The target is a DUF1830 domain-containing protein from Cyanophyceae, and the sequence used may be a single domain of it. The site is a surface of β-strands and adjoining loops, approached by a helical minibinder of 76 residues.

Target sequence: MEISVLPLVANHATTGLCYYQNATSQVQLLRIRQTLEKVIFPGDRILFHAAPEDTLDIYSSTPTGFMQIDRIACSQLQVIES

Starting binder sequence: QNWRRDLAGLLRYLARRLASMAPPELRGEVLRELRRAYERAMAELNAGPSLDEARRIFERFQEASERIRARIRRAQ

Modelled complex:
């Protein structure tokens, strides 16, 4: 299991800690607001800070090419208190 | 669909993006270096690595790419 912490620039008052796991068998490219790109392998997890209105864009290979396969609002990825 | 095919596509995608950043006077040399790095990574990938080995193959490709990116920045 690998956990990466991205150096995403967080705005103080509106950002929160977010978590994503690549639960697929595919290698994925993640993009957060055009500011960060991260490749994650199957099963890998990533922690990052983002505003709830930010989106995590997910790219991977499809039969028609390498393209965006998902978009997740970061509000859906927030870790609720520790 | 397995992660090897995905990784091959991703390597090609990332190489194309970096090549597009090279100024025209560096483009030939940058493309040759990127092709070398890509072919090395593909040869290692085709040898049937484990997932952990594939991560290291990708990391070496990224290191080569960063060296090329640094050359492009210095030429600017």
């Amino acid at each position: 299991m690998e956990i990466s912490v991205l150096p995403l620039v967080a705005n103080h008052a509106t950002t929160g800690l977010c978590y994503y796991q690549n639960a697929t068998s595919q290698v994925q490219l993640l993009r957060i607001r055009q500011t960060l790109e991260k490749v994650i392998f199957p099963g890998d997890r990533i922690l990052f800070h983002a505003a709830p209105e930010d989106t995590l864009d997910i790219y991977s290979s499809t039969p028609t090419g390498f393209m965006q396969i998902d978009r997740i609002a970061c509000s859906q990825l927030q870790v609720i208190e520790s | 669909q397995n992660w090897r095919r995905d990784l091959a596509g991703l390597l090609r995608y990332l190489a194309r993006r970096l090549a597009s950043m090279a100024p025209p006077e560096l483009r030939g040399e940058v493309l040759r270096e990127l092709r070398r790095a890509y072919e090395r990574a593909m040869a290692e990938l085709n040898a049937g690595p484990s997932l952990d080995e594939a991560r290291r193959i990708f990391e070496r490709f990224q290191e080569a790419s960063e060296r090329i990116r640094a050359r492009i920045r210095r030429a600017q």

At the outset, binder helices 1 and 3 cover the target's hydrophobic V27, V39, F41 and F66, while binder R17 and R55 pair with target E37 and D44. All structures and outcomes here are computational predictions, untested by experiment. Each mutant is made from, and compared with, the working design, meaning the best so far. Mutations always refer to the binder.

The first mutant combines L10Y, R17Y and A54G. L10 rests on target V39 and F66, R17 pairs with target E37, and A54 grazes target F41. The mutant is inferior by the score. The model cannot place it reliably, so contacts cannot identify the responsible change.

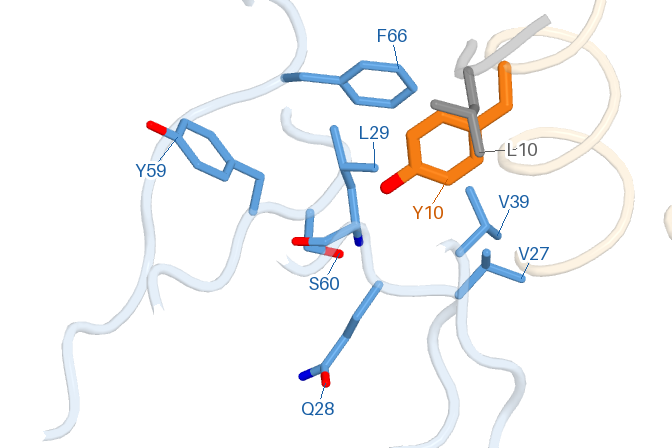
L10Y near target V27, L29, V39 and F66, with the old side chain gray, the new one orange and target residues blue. Dashes in these pictures mark polar contacts in a single prediction; some don't hold up in repeat predictions, and the text doesn't count them.

R17H and F58L alter the partner of target E37 and a ring lying on target V39 and F41. The prediction is essentially unchanged, and neither is kept. H17 trades the salt bridge for packing and a hydrogen bond with target R31, while L58 retains the hydrophobic contacts. Removing a positive charge beside R31 may offset the lost ion pair.

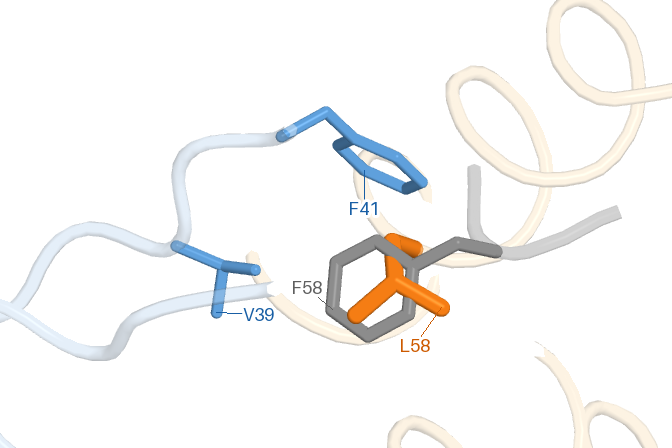
F58L with target V39 and F41.

R55D replaces a helix 3 arginine that lies against target F41 and forms a salt bridge with target D44. It is predicted to be damaging. No reliable binding arrangement emerges, but aspartate would plausibly repel D44 and be too short to cover the ring.

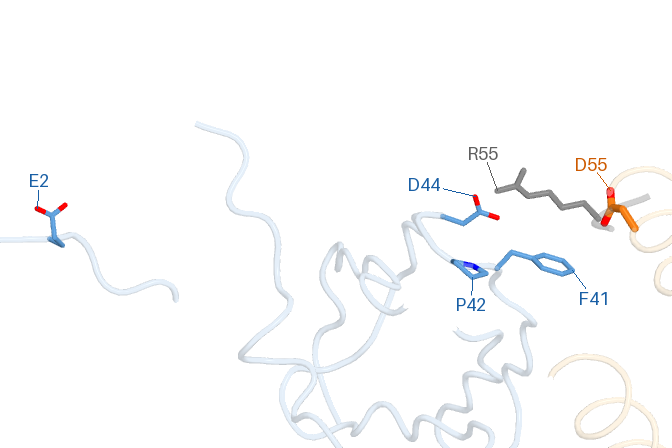
R55D with target F41, P42 and D44.

A54G, now alone, removes a methyl group at the edge of target F41. This mutant comes out far ahead in the prediction and becomes the working design. Glycine also makes only marginal contact, which leaves the gain unexplained, although extra room might let helix 3 settle over the ring.

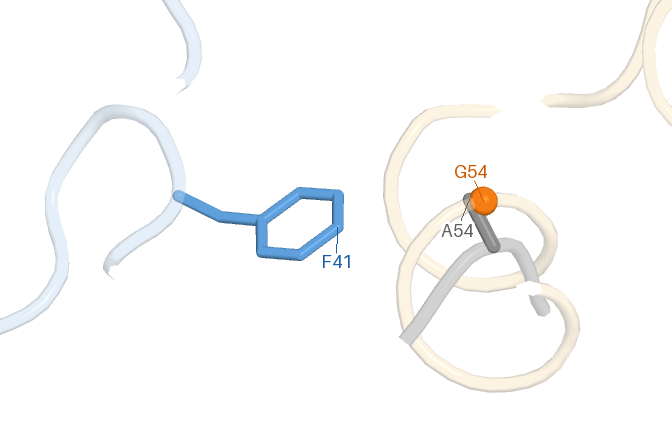
A54G beside target F41.

The next mutant carries W3Y, R5Y and R55K. W3 now sits on target V27, R5 brushes target S61, and R55 engages target F41, D44 and the P42 backbone. The combination is computed to be strongly unfavorable. Y3 largely leaves V27, and K55 keeps the salt bridge but loses the backbone hydrogen bond. Either loss could contribute.

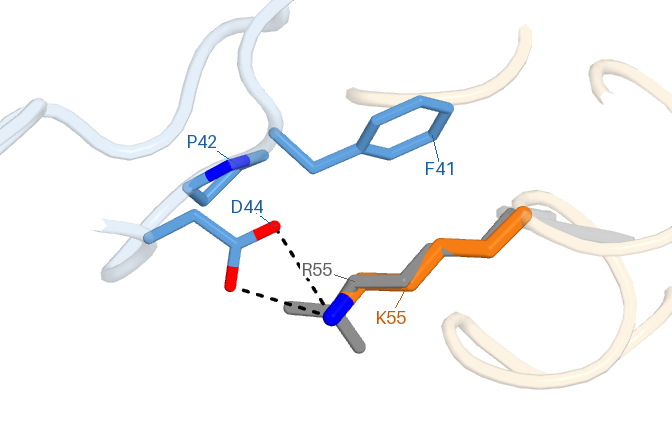
R55K with target F41, P42 and D44.

R5H and L51I change residues that skim target S61 and contact target P42, respectively. Together they are predicted to be tolerated, without benefit, and are not retained. H5 stays peripheral and I51 touches both F41 and P42, suggesting that either aliphatic shape suits this edge.

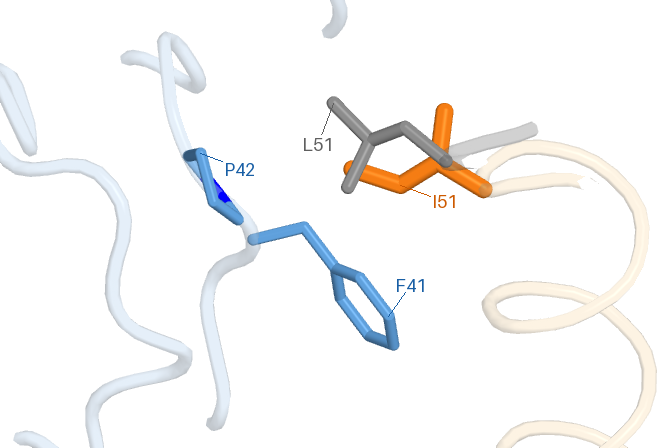
L51I with target F41 and P42.

L7E changes a leucine set against target F41, and E66S a residue without persistent target contact. The pair comes out behind in the prediction. E7 still meets F41, and the cost of shielding a carboxylate from water beside that ring is a likely, though unisolated, cause.

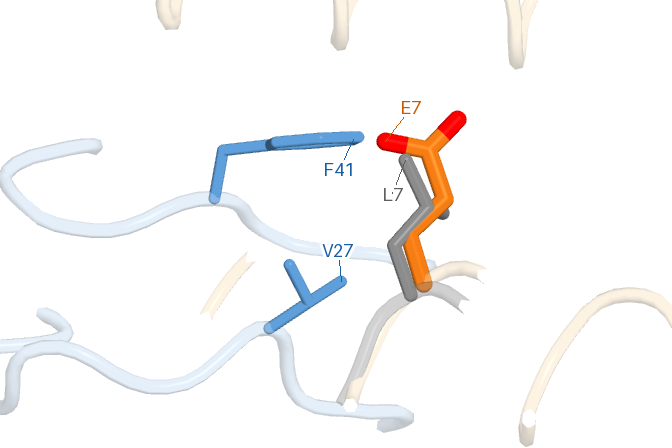
L7E with target V27 and F41.

L10I revisits the leucine on target V39 and F66, accompanied by S20G away from the interface. The mutant is superior by the score, and both mutations are carried forward. I10 extends its contacts to target V27, Q28 and L29, and binder D6 gains a hydrogen bond to target S61. The β-branched side chain may fit the strands better, though S20G could contribute.

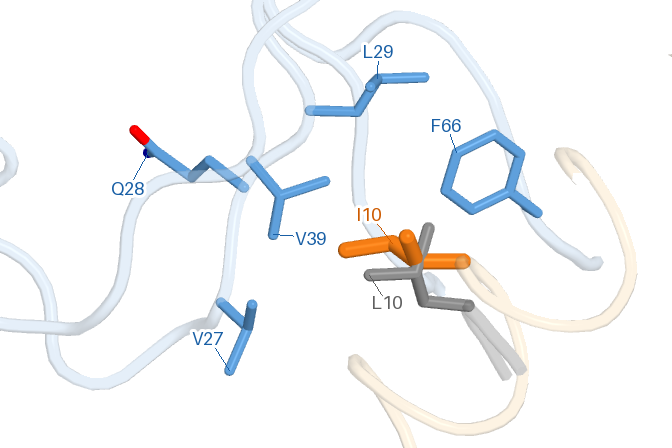
L10I with target V27, Q28, L29, V39 and F66.

Q1K, R5W and Y13I follow. Q1 and R5 lie at the margins of target S25 and S61, whereas Y13 covers target L29 and F66 and hydrogen-bonds to target R31. The set is computed to be unfavorable. K1 makes no lasting contact, W5 remains marginal, and I13 keeps only F66, probably because it lacks tyrosine's reach and hydroxyl.

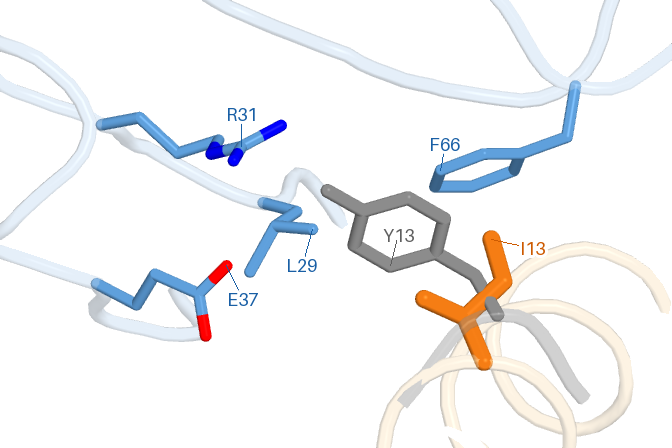
Y13I with target L29, R31, E37 and F66.

L7I and R55K both alter residues on target F41, with R55 also bonding to target D44 and the P42 backbone. This mutant is inferior by the score. I7 adds contact with target V27 while binder W3 loses it, and K55 again misses the backbone bond. Charge alone may not substitute for arginine's branched hydrogen-bonding group.

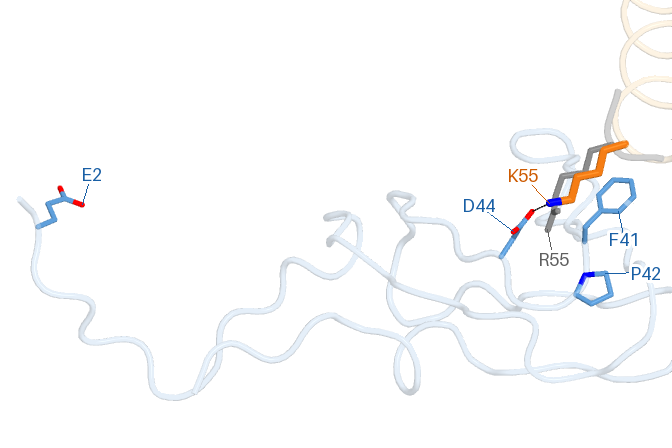
R55K with target F41, P42 and D44.

W3Y is next paired with the reversion I10L. W3 contacts target V27, and I10 spans target V27 to L29, V39 and F66. The prediction puts this mutant far behind. Y3 holds on to V27, but L10 withdraws from V27 and Q28. Both the smaller ring and the altered branching could weaken packing there.

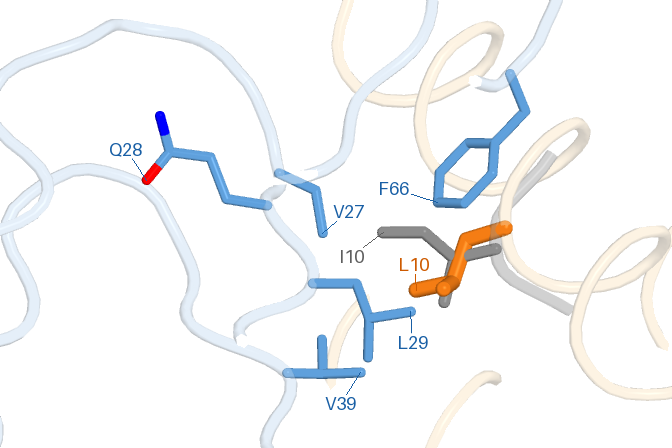
I10L with target V27, Q28, L29, V39 and F66.

L14V shortens a side chain loosely adjoining target L29, E37 and V39, and F58Y adds a hydroxyl to the ring on target V39 and F41. The pair is predicted to be advantageous and joins the working design. V14 only grazes E37, and Y58 keeps the ring's contacts. Binder D6 gains a backbone hydrogen bond with target S61 and binder Y13 now leans on target R31, so slight reseating of helix 1 may be responsible.

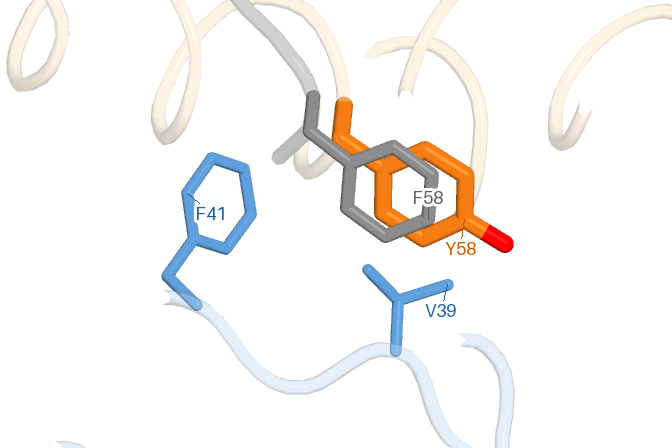
F58Y with target V39 and F41.

D6Q is combined with I10L. D6 contacts target Q26 and V27 and hydrogen-bonds to the V27 backbone, S60 and S61, while I10 occupies the patch around target L29. The result is markedly inferior by the score. Q6 loses the serine bonds, and L10 touches the same residues as isoleucine. I10L recurs in a large setback, but contacts do not show why it would matter here.

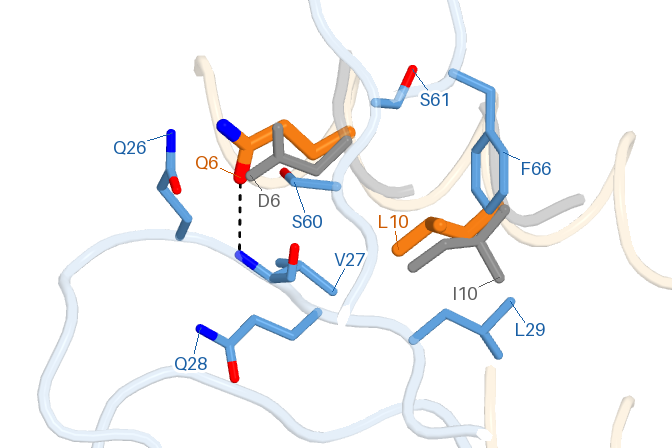
I10L and D6Q with target Q26, V27, L29, S60, S61 and F66.

D6Q then appears with V14L, changing the partner of target S60 and S61 and a valine just reaching target E37. The mutant is level with the working design in the prediction and is set aside. Q6 again gives up the serine bonds, which therefore seem dispensable. L14 packs against target L29 and E37 as binder I10 loses L29 and V39, suggesting competition for space.

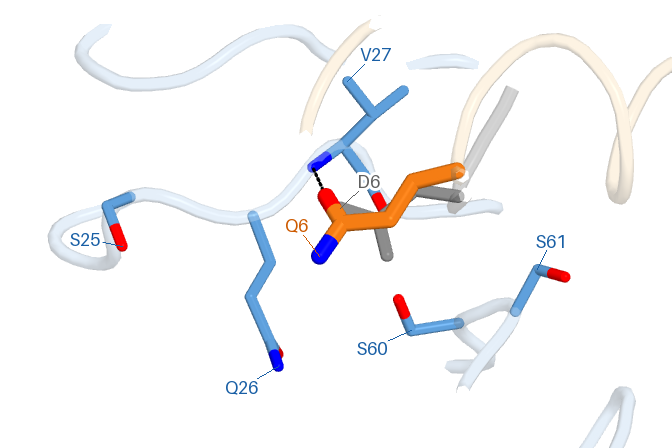
D6Q with target Q26, V27, S60 and S61.

R17V alone replaces the arginine that pairs with target E37 near target R31. The change is computed to be unfavorable. Valine makes no sustained contact, and binder Y13 slips off R31. Since the earlier histidine engaged R31 in a neutral mutant, this position appears to need a polar partner for one of these charged residues.

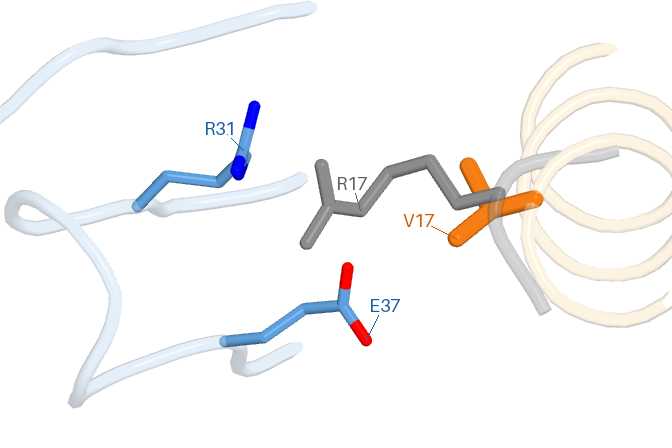
R17V with target R31 and E37.

G28P and A47L alter helix 2 residues that have no regular contact with the target. They are predicted to be tolerated but bring no gain, and are dropped. Neither new side chain engages the target, consistent with the neutral result.

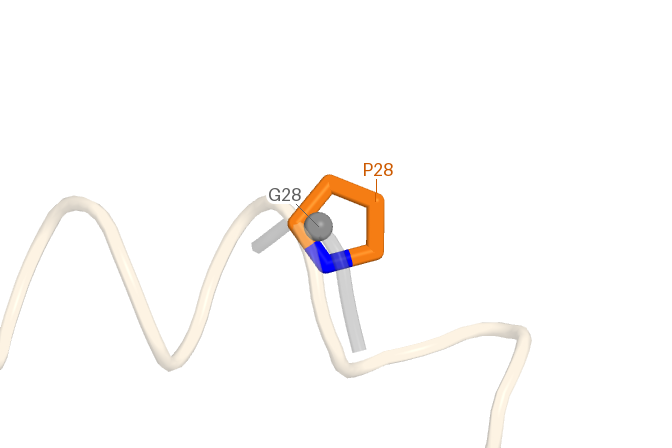
G28P, with no target residue close enough to be drawn.

N2D, R5E and D6Q change the binder's N-terminal region. N2 is free of the target, R5 contacts target S61, and D6 bonds to target S60, S61 and the V27 backbone. This mutant comes out ahead in the prediction, and all three mutations are kept. D2 stays free, E5 scarcely meets S61, and Q6 retains Q26 and V27. Binder W3, L7 and V14 gain packing on target F41, V39 and L29, respectively. Acidic residues often stabilize a helix's N-terminal end, which may help, but no mutation is isolated.

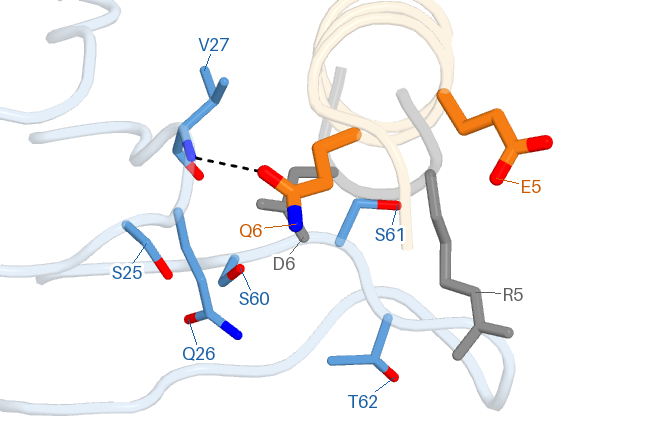
D6Q and R5E with target Q26, V27, S60 and S61.

Q1L changes a residue now resting on target T62 and P63, and Y13F removes the hydroxyl from the ring that hydrogen-bonds to target R31. The pair is predicted to be damaging. L1 adds target S61, and F13 keeps L29 and F66 but forfeits the hydrogen bond. As with Y13I, losing that polar link is a plausible cause.

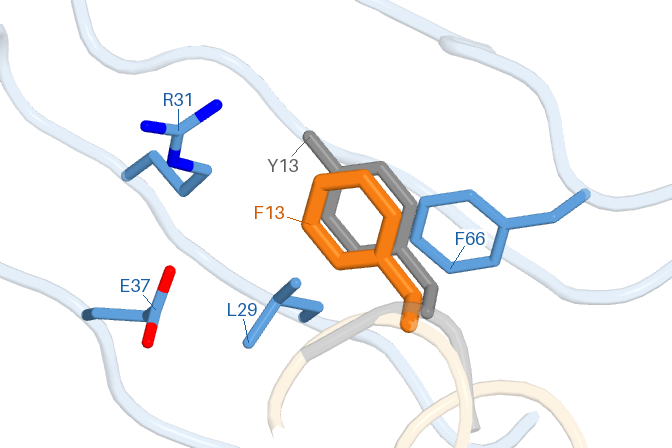
Y13F with target L29, R31, E37 and F66.

R55H and Y58F alter two residues on target F41. R55 also pairs with target D44, and Y58 now hydrogen-bonds to the target V39 backbone. The combination is computed to be highly unfavorable. Both polar links disappear, F58 shifts from F41 toward target K38, and binder L7 also leaves F41. Helix 3 may depend on those links for its placement.

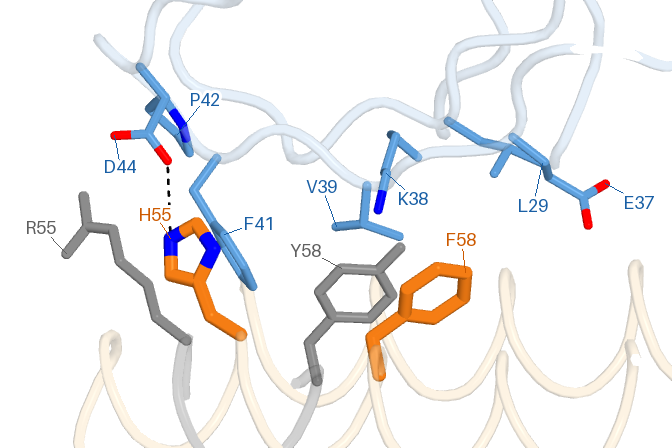
Y58F and R55H with target K38, V39, F41 and D44.

The best design overall carries N2D, R5E, D6Q, L10I, L14V, S20G, A54G and F58Y. It is far superior to the start by the score, and its interface is predicted with confidence.

Final binder sequence: QDWREQLAGILRYVARRLAGMAPPELRGEVLRELRRAYERAMAELNAGPSLDEGRRIYERFQEASERIRARIRRAQ

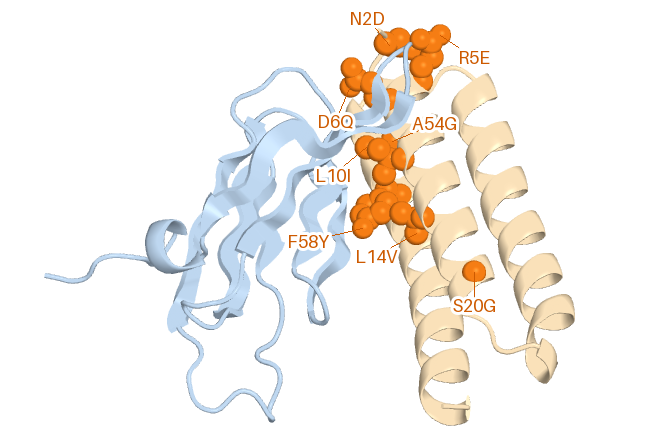
The final complex, with the target pale blue, the binder pale orange and side chains that differ from the start as orange spheres.

For this target, the predictions favor a hydrophobic center bordered by specific polar contacts. Binder W3, L7, L51, R55 and Y58 surround target F41, with glycine preferred to alanine at nearby position 54. Target V27 to L29 appears best served by isoleucine at binder position 10, with Q6 bonding to the V27 backbone. Tyrosines at 13 and 58 combine packing with hydrogen bonds to target R31 and the V39 backbone. Arginines at 17 and 55 meet target E37 and D44, supplemented by binder R69 on E37 and Q62 on target K38.

The predictions argue most directly against aspartate at 55 and valine at 17, each tested alone. Evidence from combined mutations also discourages lysine or histidine at 55, glutamate at 7, tyrosine at 3, leucine or tyrosine at 10, and removal of the hydroxyl at 13.